# Reviewing changes to a minibinder for a carboxymuconolactone decarboxylase family protein

The target is a bacterial carboxymuconolactone decarboxylase family protein.

Target sequence: MRLSKPRIAPLSDAELTPEQAEALEAFRPGPVLNIFRTLARAPKALKRFNDWGGYVLSRRNDLPAREREIVILRIGYLCRSGYEFTQHTRIGLQSGLTADEIVRIKQGAGAGWSPADAVLIKACDELHADQFITDPTWAELKAHWSEKQCMDVVFTAAQYTQVSMFLNTFGVQVEDGQTVDPELKVS

Starting binder: GKKRRELEAFIEEAVRRALRMVRAEAKREAGTDDEPVAEVIDIDVTPGGILIVTVEWRVPSVMDEPETVVVQTELPEDLVGVTDDD

Co-folded model of the target and the binder:
Amino acid sequence: MRLSKPRIAPLSDAELTPEQAEALEAFRPGPVLNIFRTLARAPKALKRFNDWGGYVLSRRNDLPAREREIVILRIGYLCRSGYEFTQHTRIGLQSGLTADEIVRIKQGAGAGWSPADAVLIKACDELHADQFITDPTWAELKAHWSEKQCMDVVFTAAQYTQVSMFLNTFGVQVEDGQTVDPELKVS
Amino acid sequence: GKKRRELEAFIEEAVRRALRMVRAEAKREAGTDDEPVAEVIDIDVTPGGILIVTVEWRVPSVMDEPETVVVQTELPEDLVGVTDDD
């Protein structure tokens, strides 16, 4: 969390224009999260955001669900997005990560990972720091992951960097009843 | 079992929403009352409990290329991990 209050408030159901209500149908019948209620202020942007975000979370992304959550959680941590990390801790635990592994994601690539998992974290760190994966890390990725999977690492990291920018800058608050990781609270 | 039928009903509701969204989007974005042609091209229940329904659609009279509608919604917690044996 970078802000303790919304900079841009999420829309309640009573506040929706017809176009905004239509855009939010993409997230029902489950709960409509604060990030989507915030982005619905730009309903055309939300539609395109959801089209791309849907690819990243789907089986069309060639990273398995667990490994996608490793990338997402590492990026959220590096971007200091308490909201993203909170949501994806829950999703990650359901995708095959353990609570210990989530702690180790915060610690980084040297925290007792298999080589295949460690290189995902290294790639996230390089993408975050320099928007580029170095030749040694790229070669190591290709030793463990198919070329399409390597592309999907970059796609996933880029998407959740973008998500973190929205969450942080607009001050999107976690959902009611959720708590933010102590390392990612407003400082 | 009962949980499997509940999951299937939740999926059916998401598909109905996606098809309603296609009709609304065709009217608004394609500028016509002509009926769109739509196909559900993917239904993905992720291990993390996200349901993603992808519908491809077009209005043949005005569109050369199809568009998509994506429903991306969270399953109720008790339906996460439900298998054919539940």

All structures and binding changes described here are computational predictions, not experimental observations.

## p.Val80Ile

Introduced into the starting binder, which is the initial baseline, p.Val80Ile has essentially no predicted effect on binding. This loop residue rests against target Gln94 as either valine or isoleucine, so the extra carbon finds no new partner. Binder Asp44 loses its salt bridge to target Arg59 at no evident cost. The baseline stays.

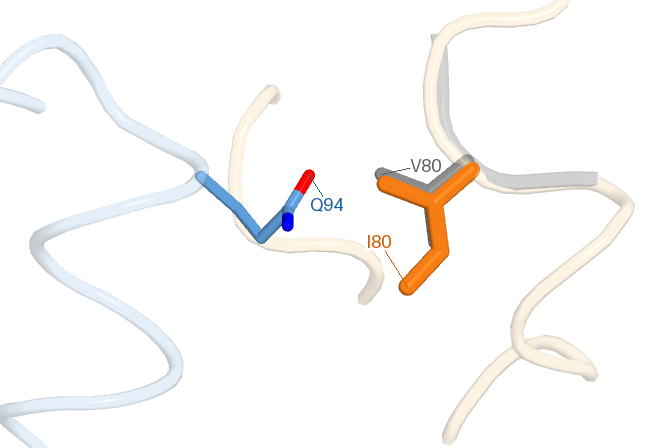
p.Val80Ile beside target Gln94, with the old side chain in gray, the new one in orange and the target in blue. Dashes in these pictures mark polar contacts in a single prediction; the discussion ignores those that don't recur across predictions.

## p.Val71Trp

Predicted binding after p.Val71Trp is far worse than that of the baseline. Val71, in the binder's third strand, touches target Ala26, and tryptophan reaches Glu25 as well. Other contacts rearrange: some form, but the hydrogen bonds from binder Thr68 to target Lys47 and from binder Gln72 to target Gly54 disappear. The bulky ring probably disturbs how the strand sits, and it is not kept.

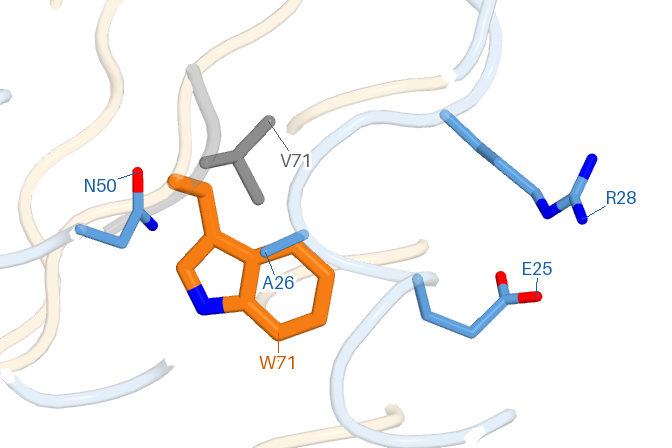
p.Val71Trp with target Glu25, Ala26, Arg28 and Asn50.

## p.Val70Lys

p.Val70Lys makes predicted binding much weaker. Val70, also in the third strand, hydrogen-bonds through its backbone to target Asn50. The mutant cannot be placed reliably on the target, so its contacts are unknown. A long, charged side chain may fit poorly where the strand runs so close to the target. Valine stays.

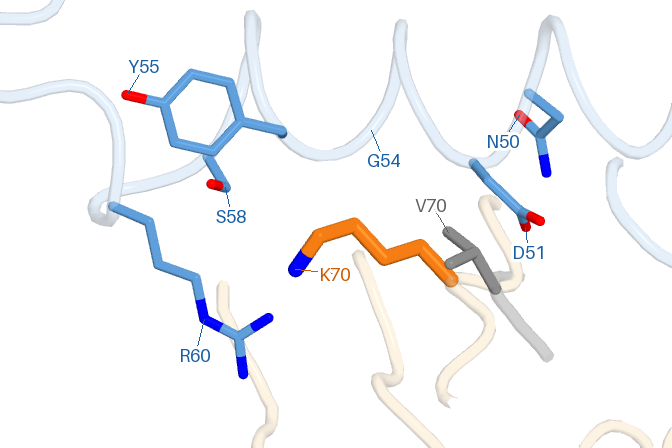
p.Val70Lys laid onto the baseline's pose, with target Asn50, Asp51, Gly54, Tyr55, Ser58 and Arg60.

## p.Arg17Gln

After p.Arg17Gln, the binder is expected to lose affinity relative to the baseline. Arg17, in the binder's first helix, forms a salt bridge with target Glu25 and lies along target Arg28 and Pro29, despite sharing Arg28's charge. Glutamine touches and hydrogen-bonds to Glu25 but reaches neither of the others. Losing that coverage may outweigh any relief of repulsion, and the change is dropped.

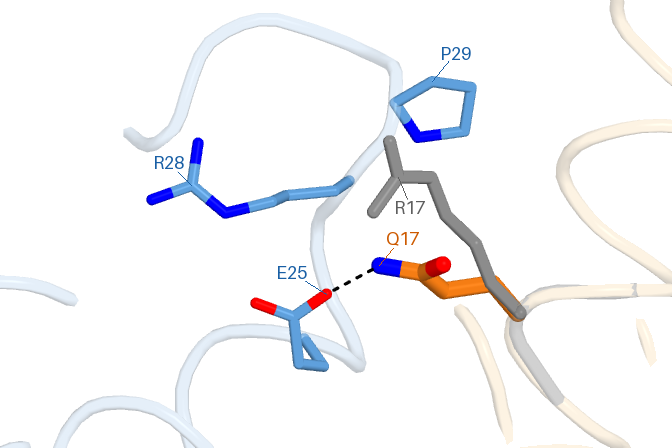
p.Arg17Gln with target Glu25, Arg28 and Pro29.

## p.Arg17Lys

Versus the baseline, the p.Arg17Lys mutant is predicted to be the weaker binder. Lysine keeps the salt bridge to target Glu25 and the contact with Arg28, but both it and binder Glu13 lose touch with target Pro29. Positive charge alone therefore seems insufficient. Like glutamine, lysine lacks arginine's broad, flat end, which may help cover this loop. The baseline is unchanged.

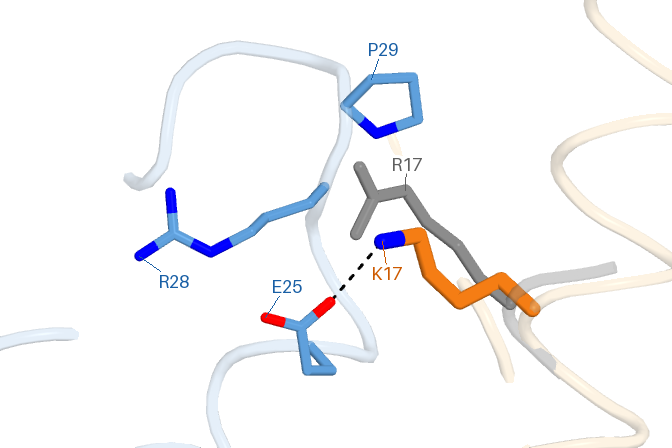
p.Arg17Lys with target Glu25, Arg28 and Pro29.

## p.Pro47Asp

In this binder, p.Pro47Asp is predicted to impair binding. Pro47 sits in a loop and leans against target Ala65, whereas aspartate leaves Ala65 and only grazes target Gln94 and Ser95. The likely cost is trading a rigid, nonpolar residue for a charge with no good partner. Proline is retained.

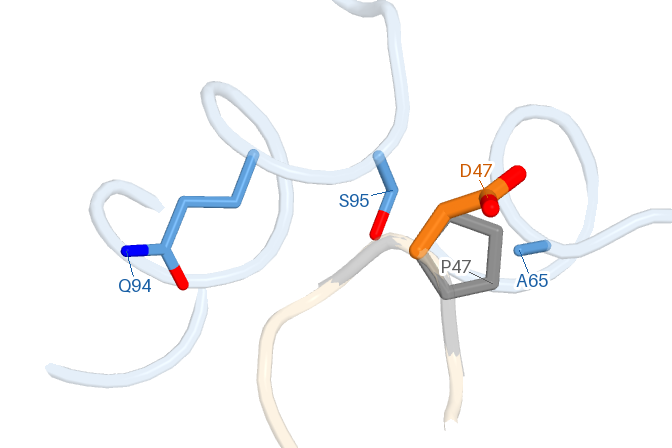
p.Pro47Asp with target Ala65, Gln94 and Ser95.

## p.Thr73Arg

Modelled binding after p.Thr73Arg falls far below that of the baseline. Thr73, in the third strand, hydrogen-bonds to the backbone of target Phe27 and Gly30 while nestling against Phe27 and Arg28. The arginine mutant has no dependable modelled placement. Plausibly, this site suits a short polar group, and a long cation near target Arg28 cannot replace it. Threonine stays.

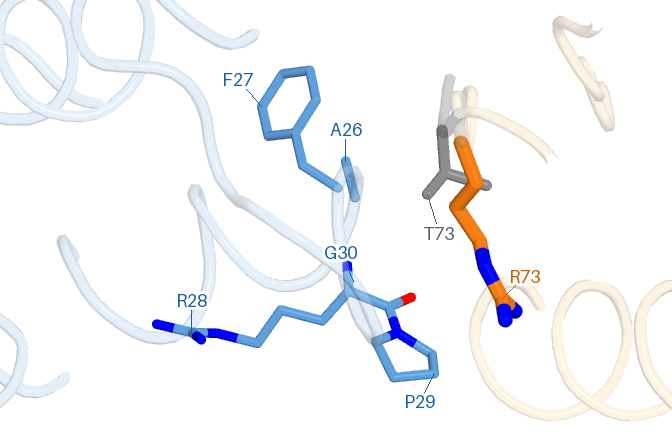
p.Thr73Arg with target Ala26, Phe27, Arg28, Pro29 and Gly30.

## p.Glu77Asp

p.Glu77Asp makes predicted binding about the same. Binder Glu77 is a loop residue that only brushes target Gln94, and the shorter aspartate has no consistent contact with the target, suggesting a peripheral position. The salt bridge between binder Asp44 and target Arg59 again drops out without apparent harm. The baseline stands.

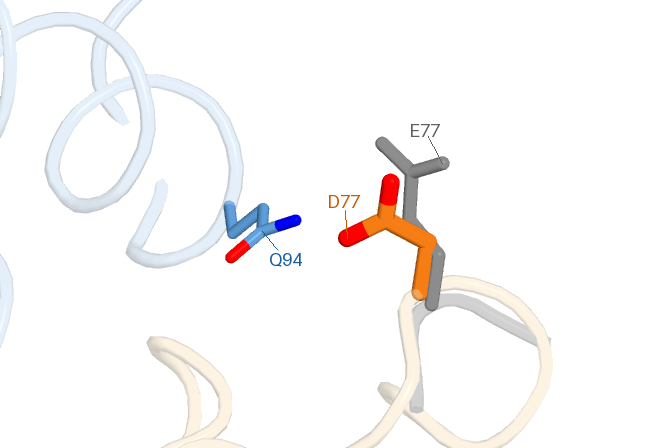
p.Glu77Asp beside target Gln94.

## p.Arg17Tyr

With p.Arg17Tyr, the binder shows a predicted gain in affinity over the baseline. Tyrosine gives up the salt bridge to target Glu25 but lies against Glu25, Arg28 and Pro29, and binder Arg20 takes over the pairing with Glu25. A flat, neutral ring probably preserves the coverage that glutamine and lysine lose, without placing a positive charge beside target Arg28. This mutant becomes the baseline.

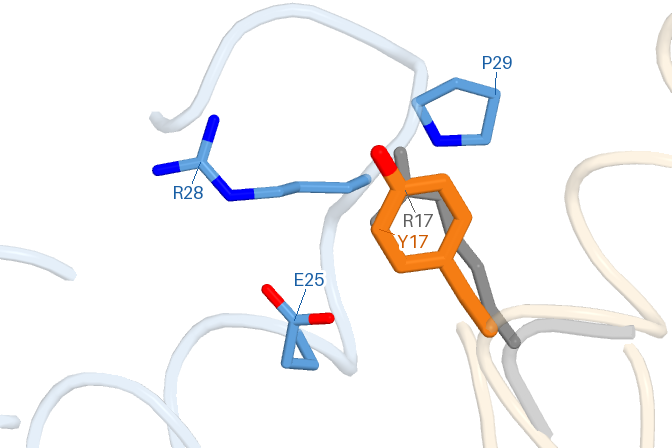
p.Arg17Tyr with target Glu25, Arg28 and Pro29.

## p.Ala24Gly

Against the baseline, which now carries Tyr17, the p.Ala24Gly mutant is probably an equally good binder in the model. Ala24, in the first helix, presents its methyl group to target Glu22, which glycine scarcely reaches. That small contact appears to contribute little. Alanine is kept.

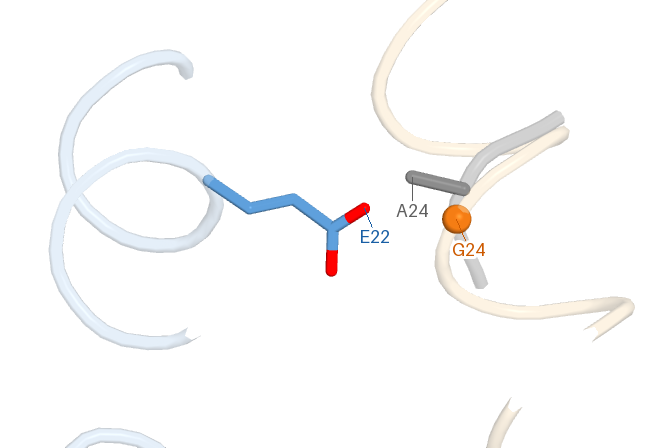
p.Ala24Gly beside target Glu22.

## p.Gly49Asn

Introducing p.Gly49Asn is predicted to impair binding severely. Gly49, in the binder's second strand, makes only glancing contact with target Gln94, while asparagine presses against it and adds a hydrogen bond. These contacts do not explain the loss. Glycine may allow a backbone shape or close approach that a side chain hinders, and it remains in place.

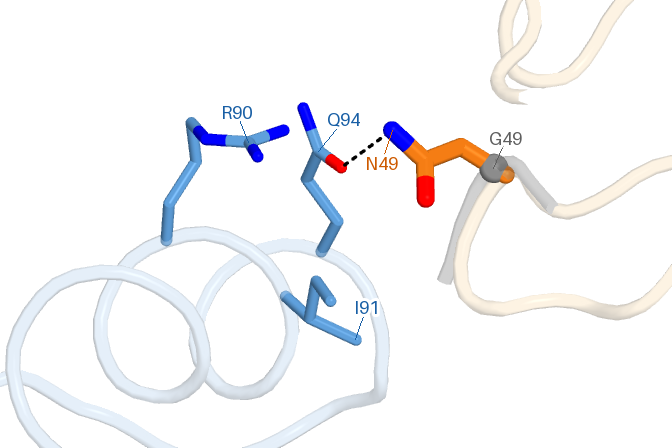
p.Gly49Asn with target Arg90, Ile91 and Gln94.

## p.Gln72Ile

Computed binding after p.Gln72Ile is better than that of the baseline. Gln72, in the third strand, makes a backbone-to-backbone hydrogen bond with target Ala26 and also hydrogen-bonds to the backbone of target Gly54. Isoleucine keeps the Ala26 bond and replaces the other with close packing against target Asn50 and Gly54. Glycine leaves an open patch on the target helix, which a nonpolar side chain probably covers better than an amide does. The baseline becomes p.Arg17Tyr + p.Gln72Ile.

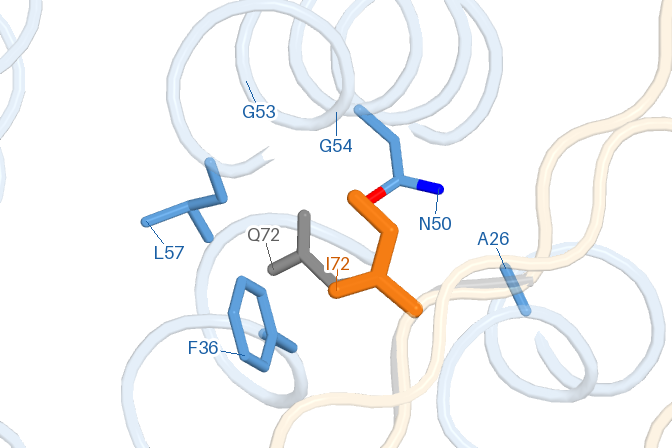
p.Gln72Ile with target Ala26, Phe36, Asn50, Gly53, Gly54 and Leu57.

## p.Glu13Asp

p.Glu13Asp leaves predicted binding roughly unchanged. In the first helix, either acidic side chain touches target Pro29, and neither forms a salt bridge with the target. The contact evidently tolerates a shorter residue. The baseline keeps Glu13.

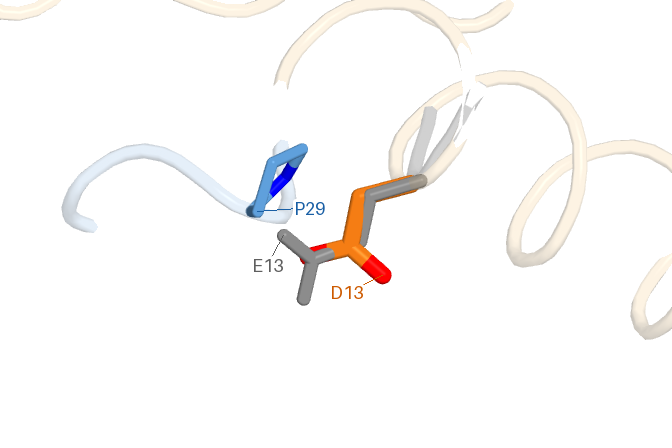
p.Glu13Asp beside target Pro29.

## p.Val71Ala

After p.Val71Ala, the binder's expected affinity is on par with the baseline's. Alanine still touches target Ala26, so valine's branches seem dispensable. Binder Val70 exchanges its hydrogen bond to target Asn50 for a packing contact, and binder Thr73 loses touch with target Arg28, with no clear penalty. Shrinking this side chain is tolerated where enlarging it to tryptophan is not. Valine stays.

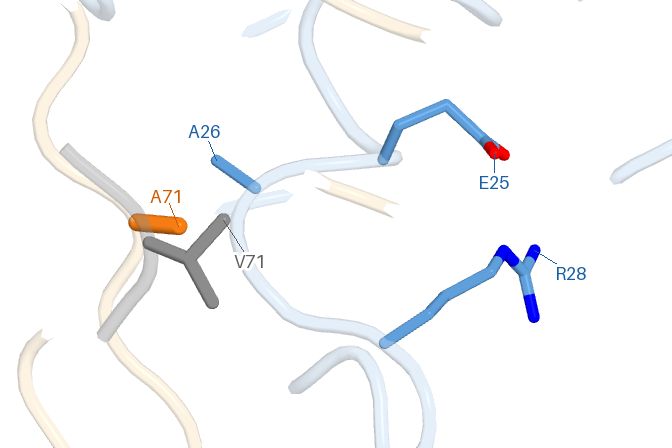
p.Val71Ala with target Glu25, Ala26 and Arg28.

## p.Ile72Met

Versus the baseline, the p.Ile72Met mutant is predicted to bind about equally well. Methionine preserves the backbone bond to target Ala26 and the contact with Asn50. It leaves target Gly54, which binder Ile52 now touches instead. This supports the idea that nonpolar character matters more here than exact shape. Isoleucine is retained.

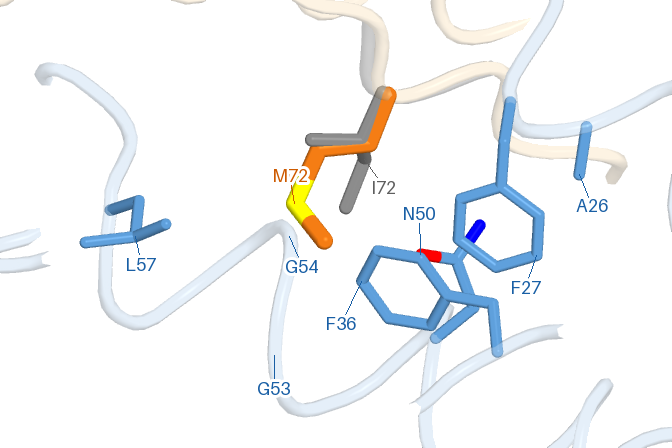
p.Ile72Met with target Ala26, Phe27, Phe36, Asn50, Gly53, Gly54 and Leu57.

## p.Val71Pro

Placed in this binder, p.Val71Pro greatly impairs predicted binding. Proline still touches target Ala26, but the backbone hydrogen bonds from binder Thr68 to target Lys47 and from binder Val70 to target Asn50 both vanish. With its constrained ring and no backbone NH, proline probably distorts the strand. The Thr68 bond is lost with tryptophan too, yet survives with alanine, so it may signal a well-seated strand. The change is dropped.

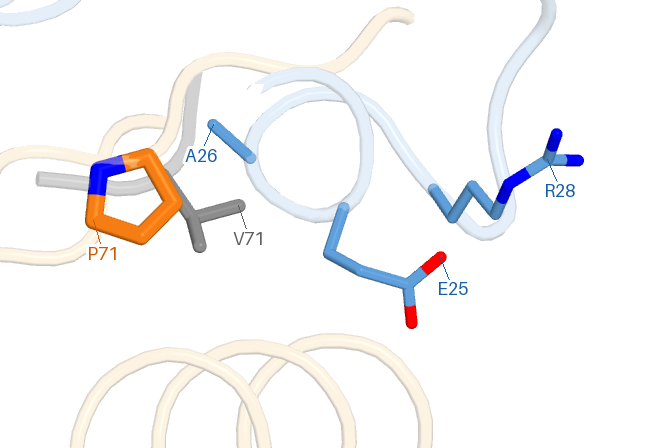
p.Val71Pro with target Glu25, Ala26 and Arg28.

## p.Val80Ile with Tyr17 and Ile72 present

Predicted binding after p.Val80Ile is on par with that of the current baseline. As in the starting binder, either side chain rests against target Gln94, and the larger one gains nothing evident. Valine stays.

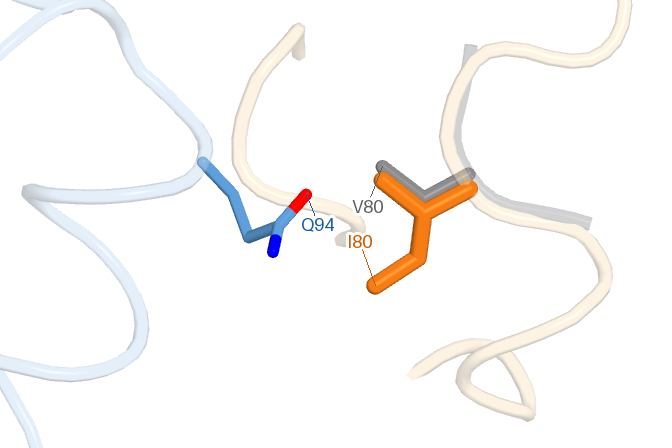
p.Val80Ile beside target Gln94.

## The resulting design

The best design overall is p.Arg17Tyr + p.Gln72Ile. It is predicted to bind better than the starting binder, and its interface is modelled with confidence.

Final binder: GKKRRELEAFIEEAVRYALRMVRAEAKREAGTDDEPVAEVIDIDVTPGGILIVTVEWRVPSVMDEPETVVVITELPEDLVGVTDDD

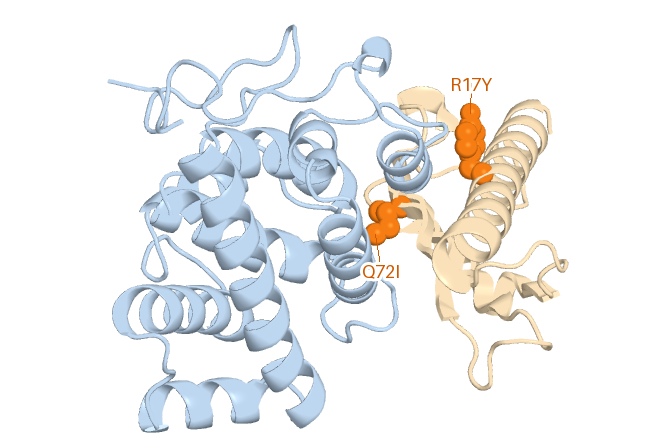
The whole final complex, with the target in pale blue, the binder in pale orange and the side chains of p.Arg17Tyr + p.Gln72Ile as orange spheres.

## What this target wants from a binder

The predictions favor covering the target from Glu25 to Pro29 with the binder's first helix and third strand. At binder position 17, tyrosine does best of the residues tried, spanning target Glu25, Arg28 and Pro29 while binder Arg20 supplies the salt bridge. Glutamine and lysine, which miss Pro29, both fare worse than arginine.

Along the third strand, the predictions favor an undisturbed backbone that can hydrogen-bond to target Lys47, Asn50 and Ala26. Binder position 72 prefers a nonpolar side chain, isoleucine or methionine, facing target Asn50. Position 71 accepts a small one, valine or alanine, against target Ala26. Threonine at 73 suits the target backbone at Phe27 and Gly30, although only arginine is tried in its place.

The changes to avoid, according to the predictions, are lysine at binder position 70, arginine at 73, tryptophan or proline at 71, asparagine in place of Gly49 and aspartate in place of Pro47. The conservative changes at binder positions 13, 24, 77 and 80 make little difference.

The final model also pairs binder Glu25 with target Lys47, binder Arg28 with target Glu22, binder Asp42 and Asp44 with target Arg59, and binder Glu74 with target Arg90. None of these binder residues is changed directly, so their value is uncertain, and the Asp44 bridge can disappear without a predicted cost. Overall, the predictions favor close surface fit and a well-seated strand over simply adding a charge or a hydrogen bond.